Shaping a nanobody against an AlpA family regulator

The starting design is a nanobody that sits against an AlpA family transcriptional regulator from Acuticoccus, possibly just one domain of it. Structures and binding effects here are computed predictions, with no experimental measurements behind them.

Target sequence: MERAVMDIDHNALRPITVQLKDAHKMIGIGRTSFYDLMKRPEFPRPVEIIPGRKSFVVSEIEQWVASRLAARGEAA

Starting nanobody: QVQLVETGGGLVQAGGSLRLSCAASGNIDSINVMGWFRQAPGKQRELVAAIFANGRLSYADSVKGRFTISRDNTKGSVYLQMNSLKPEDTAVYYCAALEIDGDADDTNYWGRGTQVTVSS

Computed backbone of the complex, before any changes:
């Protein structure tokens, strides 16, 4: 018998969401530039858990950043 | 303008270790994300590991637990420690960096790559 106990600690300290006011820090850009990113069609959309508080799903921002890093996947 | 140069590749027996280094020069303060990609002959280039502006790390499932990405914040150098290497890790490894411009096109920088060959 095997126990495939995957402890969830591989991301234990990782927040699930980040408030809009802080999300730009994940990417390392200013707030104005971040609002411009939010206009891009493939950029993740924020969610409102309660009225007036917009947040992003952290994994969606990470996936978007990884895709931008890979966007020119041609060998040099 | 940023230049990236990879070093540390080579030939190693399965089970061995290698440490790749990526030296970044130029306007490196503008870089938002850095990472490592690899490409085996006839295959698409794939992300191996990335380090984000807030220090978060991301790894391909195939290298989790074996590879570690790190960054020297004072120099902007990025490293990839590769342990428990397998023949399927054989590829050209590329360092990459992303400069994000909010209202304009982003800029990707790529190194020329370093060959890693893992013999069985």

Residues are numbered sequentially along each chain, without an antibody scheme. The binder's V33, F37, F52 and L98 lie along the target helix bearing E62, V65 and L69. Its CDR1 and CDR2 loops meet the target around M26 and I27, while CDR3 reaches target R40 and R68. Each step edits the best design so far, called the template.

1. Binder V33 in CDR1 rests on target V65, and N54 in CDR2 on target M26. Are V33I and N54R likely to make the binder stickier? Result: No, likely less sticky, so the template stays. I33 also reaches target L69, but R54 leaves M26 for target K25. Repulsion between those positive charges may be the cost, though the edits are not separated.

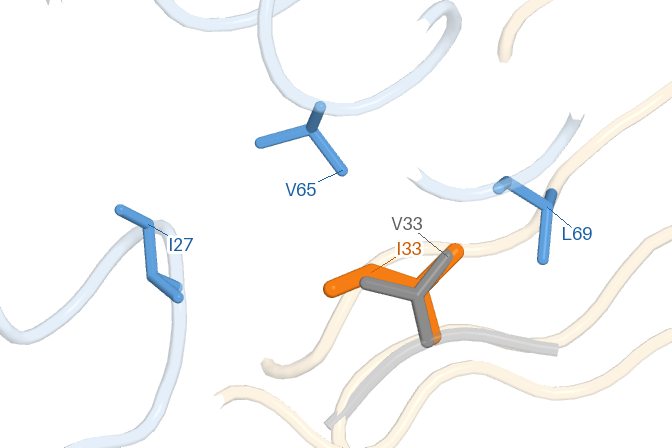
V33I beside target I27, V65 and L69, with the old side chain gray, the new one orange and target residues blue. In every panel, a dashed line is a polar contact in that particular model; a bond that most other predictions lack is treated as absent in the text.

2. Binder G102 in CDR3 only grazes target S33, D36, L37 and R40. Is the G102E variant likely to gain or lose affinity? Result: Likely neither, and the template stays. E102 hydrogen-bonds to target S33 but brings negative charge close to target D36, effects that may cancel.

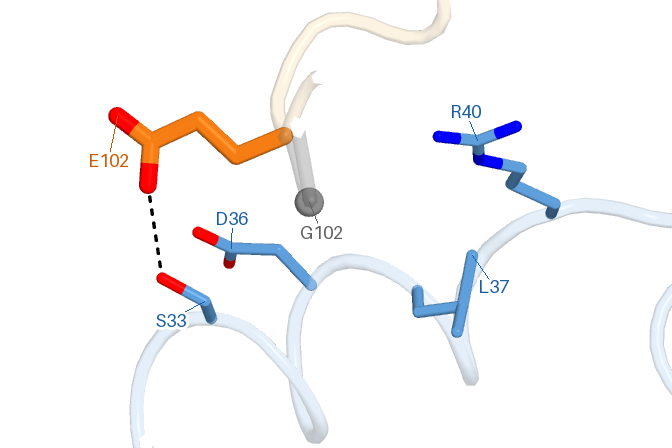
G102E with target S33, D36, L37 and R40.

3. Binder L98 in CDR3 lies against target R68 and L69. Is the interaction likely to be reinforced by L98V? Result: No, likely left much as is, and the edit is not kept. Valine retains both partners, suggesting that a smaller aliphatic side chain suffices.

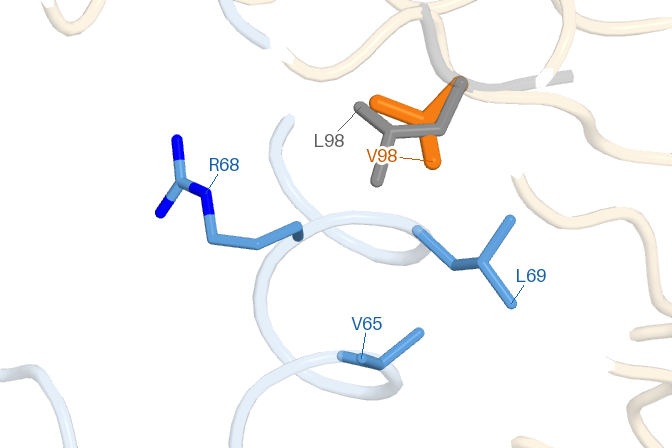
L98V with target V65, R68 and L69.

4. Binder G102 still skims the target around D36. Is G102R likely to make the binder stickier? Result: Yes, likely stickier, and this becomes the template. R102 leans on target D36 and forms a salt bridge with it. Opposite charges plausibly explain why arginine helps where glutamate does not.

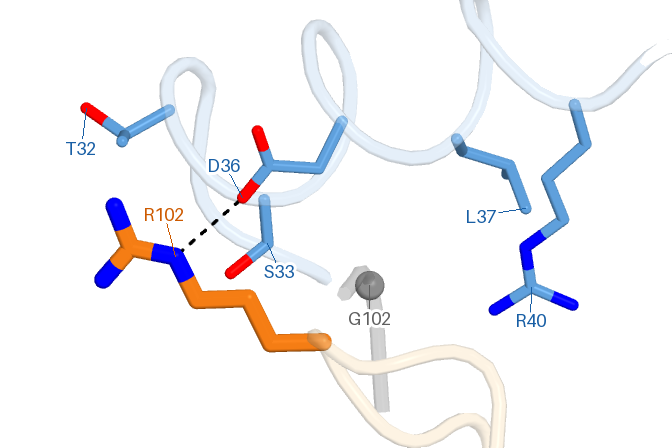
G102R with target S33, D36, L37 and R40.

5. In CDR3, binder A97 scarcely meets target L69, while R102 pairs with target D36. Do A97D and R102E stand to gain or lose affinity? Result: Likely to lose a great deal, and both are dropped. The variant cannot be placed reliably on the target. Glutamate forfeits the salt bridge but is tolerated in step 2, so a poorly accommodated charge at 97 may add to the damage.

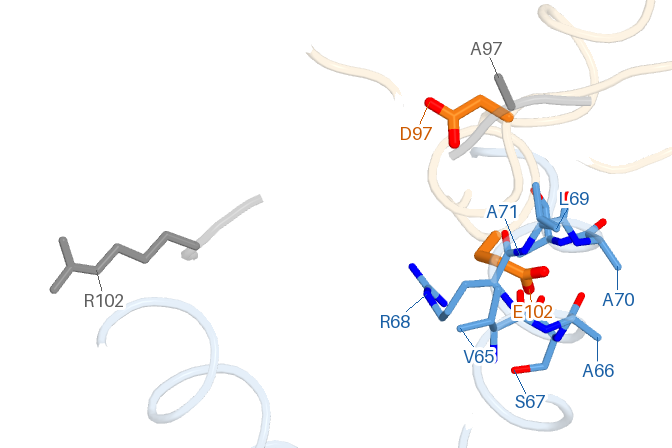
A97D and R102E overlaid on the template's pose, with target V65 through A71.

6. Binder D106 in CDR3 forms salt bridges with target R40 and R68. Is the interaction likely to be reinforced by D106F? Result: No, likely undermined, so aspartate stays. The ring touches both arginines and target W64, but this packing apparently cannot replace the charge pairing.

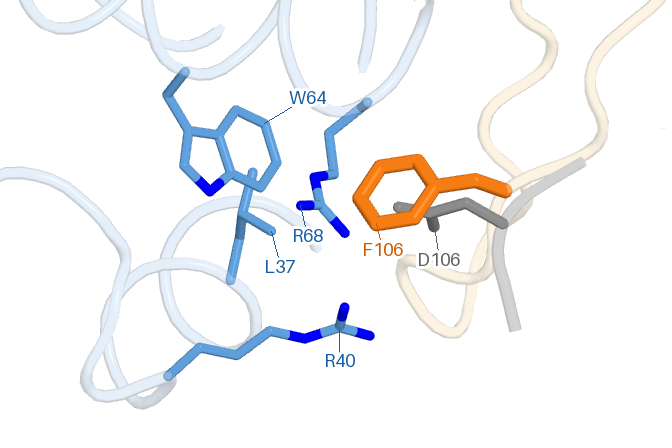
D106F with target R40, W64 and R68.

7. Binder N32 in CDR1 touches target I27 and hydrogen-bonds to its backbone, while I100 in CDR3 contacts target I27 and W64. Are N32Q and I100V likely to make the binder stickier? Result: No, likely far less sticky, and neither is kept. No dependable binding pose emerges. A longer amide may miss the backbone and valine may underfill the hydrophobic patch, but either edit could be responsible.

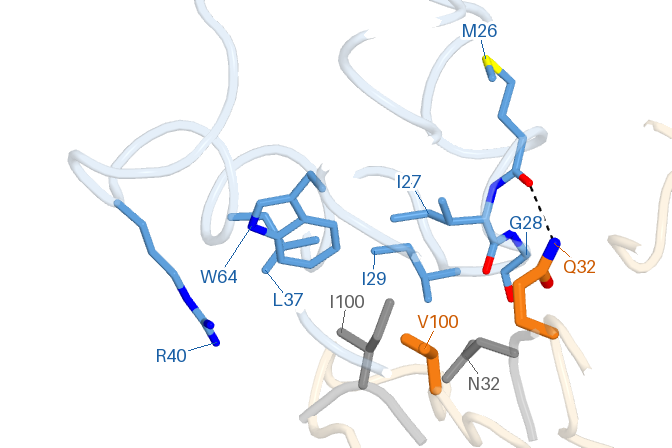
N32Q and I100V with target I27, G28, I29 and W64.

8. Binder N32 holds the backbone of target I27, and L57 in CDR2 only brushes target E62. Is the variant with N32T and L57R likely to gain or lose affinity? Result: Likely to lose affinity, so the template stays. R57 gains a backbone hydrogen bond with target R14, but T32 hardly reaches I27, and binder A53 and I100 lose touch with it too. Loosening around I27 is a plausible cause.

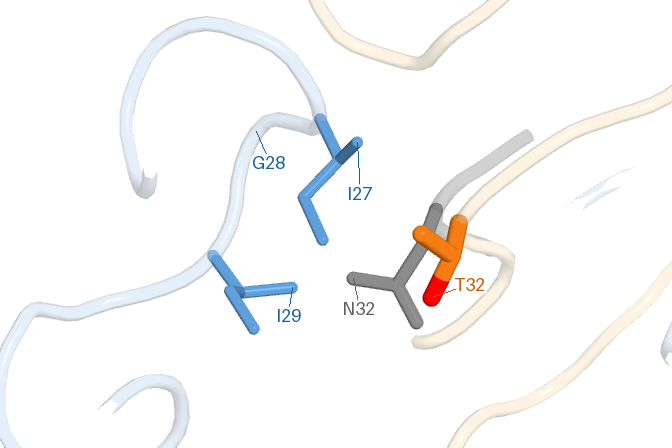
N32T with target I27, G28 and I29.

9. Binder N54 now touches target K25 and M26, and D106 pairs with target R40 and R68. Is the interaction likely to be reinforced by N54H and D106N? Result: No, likely badly undermined, and both are discarded. The modelled placement becomes uncertain. Losing the charge at 106 would fit step 6, although histidine may contribute.

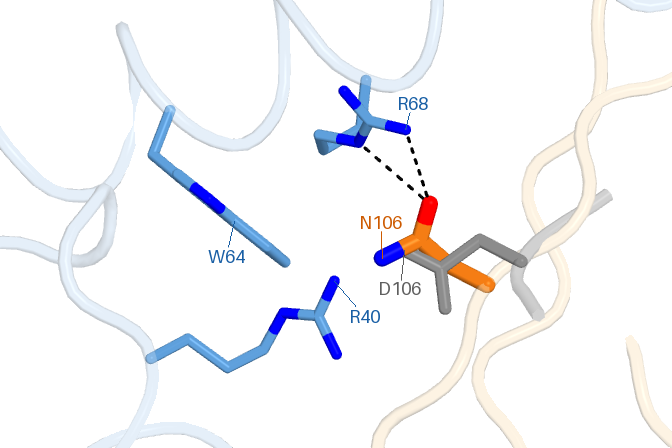
D106N with target R40, W64 and R68.

10. Binder N54 sits by target K25 and M26, while N108 in CDR3 hydrogen-bonds to the backbone of target R68, L69 and A71. Are N54D and N108S likely to make the binder stickier? Result: Yes, likely stickier, and both enter the template. D54 keeps the same neighbours, and S108 touches L69 while retaining the bond to A71. Negative charge may suit K25, although no salt bridge appears and neither edit is tested alone.

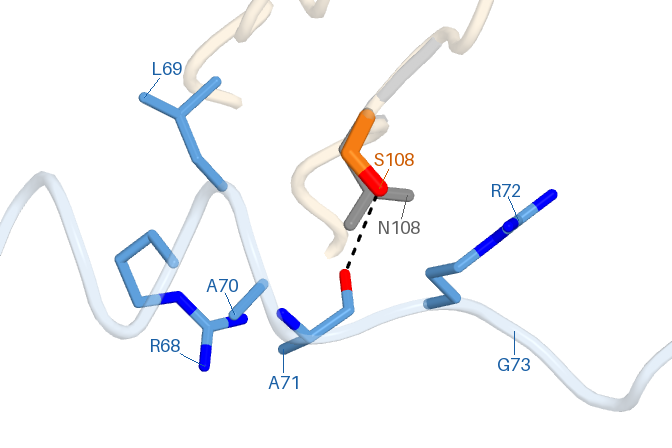
N108S with target R68, L69, A71 and R72.

11. Binder A53 in CDR2 touches target I27 and makes a backbone-to-backbone hydrogen bond with target M26. Is A53Q likely to gain or lose affinity? Result: Likely to lose affinity, so alanine stays. Q53 keeps those contacts and adds target G28, but binder N32 loses its packing against I27 and its bond to G28. The longer side chain may crowd its neighbour.

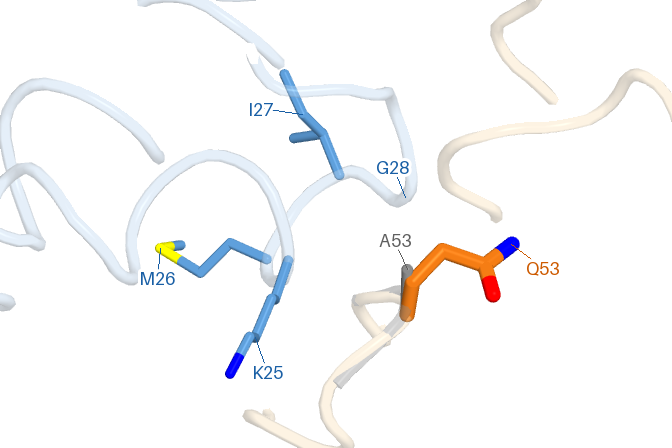
A53Q with target M26, I27 and G28.

12. Binder F52 in CDR2 spans target M26, E62 and V65. Is the interaction likely to be reinforced by F52V? Result: No, likely severely undermined, and the template stays. The prediction finds no trustworthy pose, probably because valine is too short to fill the ring's space.

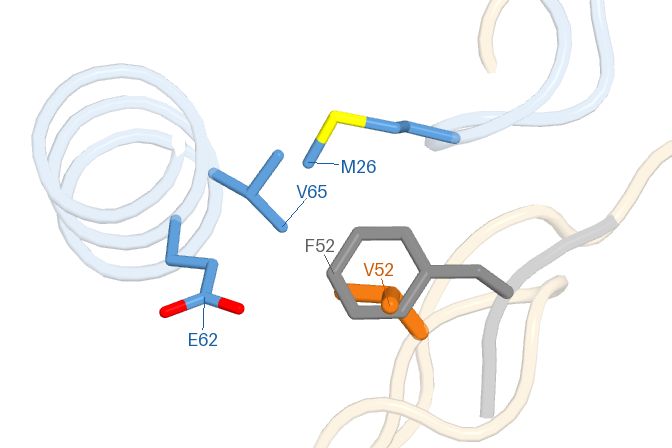
F52V with target M26, E62 and V65.

13. At the base of CDR3, binder A96 just grazes target L69, while R102 pairs with target D36. Are A96V and R102H likely to make the binder stickier? Result: Yes, likely stickier, and both are carried forward. V96 nestles against L69, and H102 trades the salt bridge for a backbone hydrogen bond with target S33. Binder L98, I100 and A104 pick up target V65, I29 and D36, respectively. Closer packing may explain the gain, which belongs to the pair.

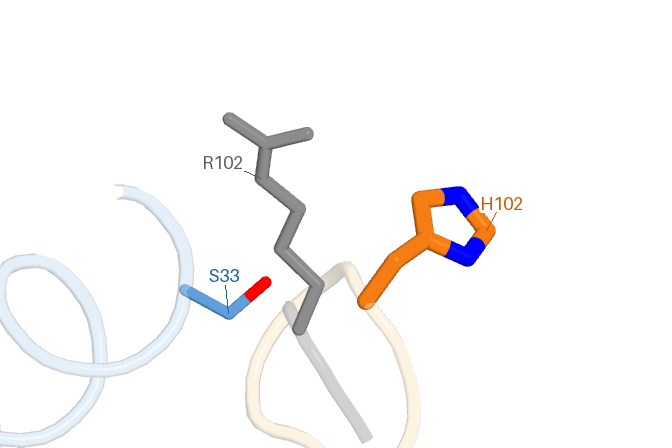
R102H by target S33, with the earlier binder overlaid on the variant's pose.

14. Binder L98 now contacts target V65, R68 and L69. Is L98K likely to gain or lose affinity? Result: Likely to lose heavily, so leucine stays. No convincing pose is found. Lysine would put positive charge on a hydrophobic patch beside R68, a probable mismatch.

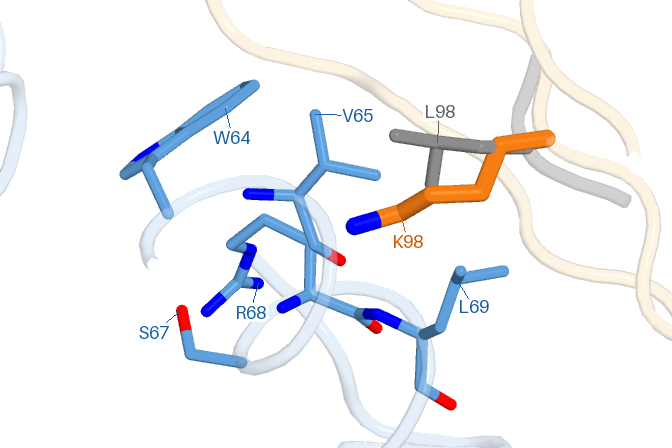
L98K overlaid on the template's pose, with target W64, V65, R68 and L69.

15. Binder R56 in CDR2 touches target M26 and V58, and H102 bonds with target S33. Is the interaction likely to be reinforced by R56Y and H102R? Result: No, likely left about as is, and neither is kept. Y56 adds contact with target R14 and a hydrogen bond to target E62, while R102 finds no lasting partner this time. Gains and losses may offset each other.

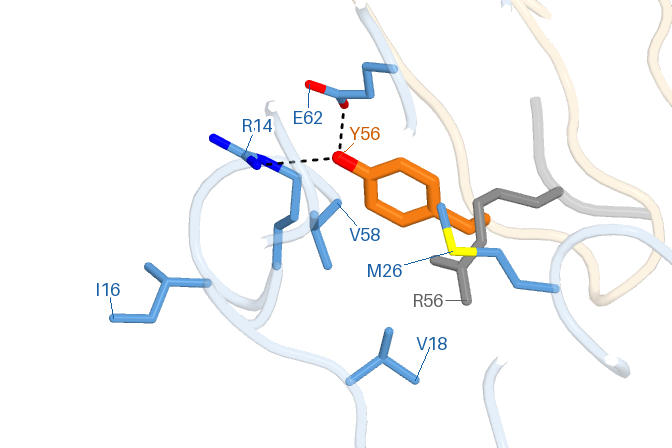
R56Y with target R14, M26, V58 and E62.

16. Binder L98 lies on target V65, R68 and L69, and S108 also touches L69. Are L98F and S108D likely to make the binder stickier? Result: No, likely much less sticky, so the template stays. F98 exchanges V65 for target W64, D108 turns to a salt bridge with target R72, and binder V96 loses L69. Disturbed packing around L69 may outweigh the new charge pair.

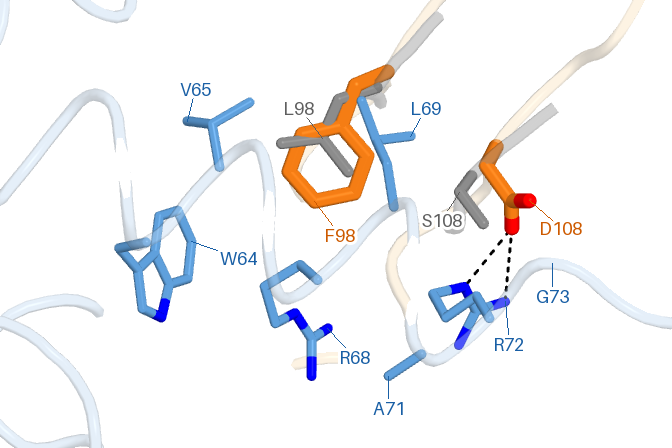
L98F and S108D with target W64, V65, R68, L69 and R72.

17. Binder V33 rests on target V65, and D105 in CDR3 hardly meets target R40. Do V33I and D105R stand to gain or lose affinity? Result: Likely neither, and the template stays. I33 still touches V65 and R105 remains peripheral. This tolerance of isoleucine points toward N54R as the trouble in step 1.

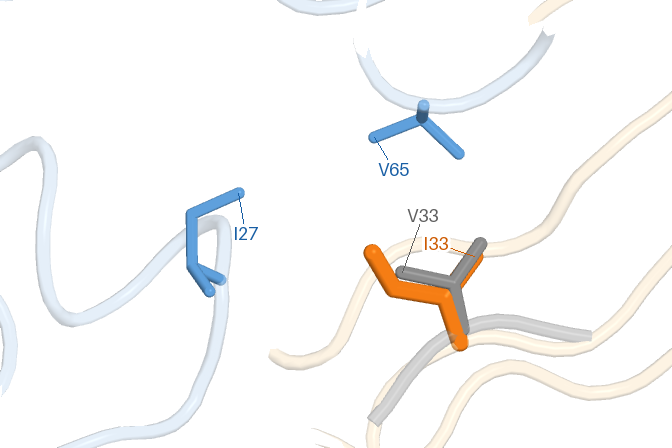
V33I with target I27 and V65.

18. In CDR2, binder F52 contacts target M26, I27, E62 and V65, while S58 hydrogen-bonds to E62. Is the interaction likely to be reinforced by F52W and S58Y? Result: No, likely greatly undermined, and both are dropped. W52 extends to target I61, but Y58 loses the hydrogen bond, and binder A53 loses its backbone bond with M26. The combined bulk may displace the loop.

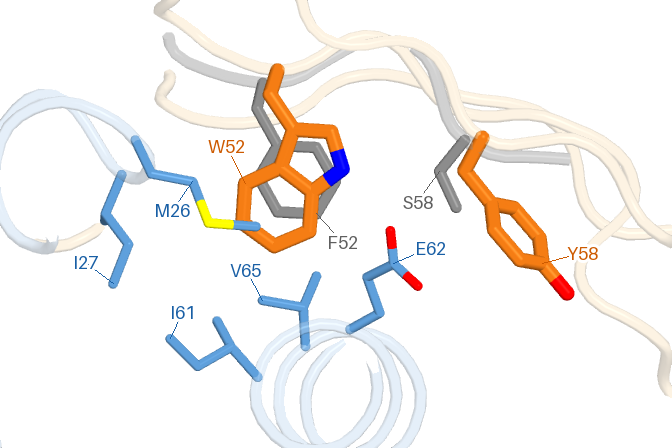
F52W and S58Y with target M26, I27, I61, E62 and V65.

19. Binder L98 meets target V65, R68 and L69, and D106 pairs with target R40 and R68. Are L98Y and D106G likely to make the binder stickier? Result: No, likely far less sticky, so the template stays. Y98 hydrogen-bonds to R68 but leaves V65, and G106 makes no stable contact. Binder D105 takes up a salt bridge with R40, apparently too little to compensate.

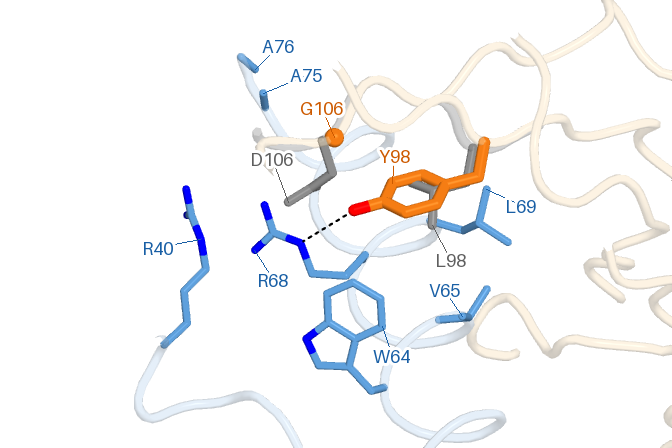
L98Y and D106G with target R40, V65, R68 and L69.

The best design overall comes from step 13 and carries N54D, A96V, G102H and N108S. It has a confidently modelled interface and is predicted to bind far better than the start.

Final nanobody: QVQLVETGGGLVQAGGSLRLSCAASGNIDSINVMGWFRQAPGKQRELVAAIFADGRLSYADSVKGRFTISRDNTKGSVYLQMNSLKPEDTAVYYCVALEIDHDADDTSYWGRGTQVTVSS

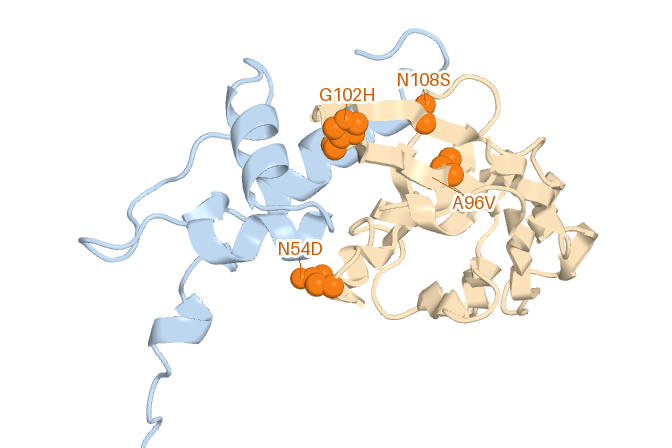
The whole final complex, with the target pale blue, the binder pale orange and side chains that differ from the start as orange spheres.

The predictions favor a binder that covers the target's helix around V65 and L69 with well-fitted hydrophobic side chains: phenylalanine at binder positions 37 and 52, valine at 33 and 96, and leucine or valine at 98. Nearby, binder I100 meets target I29 and W64. They also favor aspartate at 106 for target R40 and R68, asparagine at 32 and a small residue at 53 for the backbone from target M26 to G28, and serine at 58 for target E62. Binder position 102 does well with arginine, or with histidine alongside V96, and D54 and S108 are favored as a pair.

The predictions disfavor shrinking binder F52, enlarging A53, putting lysine at 98 or removing the charge at 106. With less certainty, since these edits come in pairs, they also argue against aromatic rings at 98, added bulk at 52 and 58 together, aspartate at 97 and positive charge facing target K25.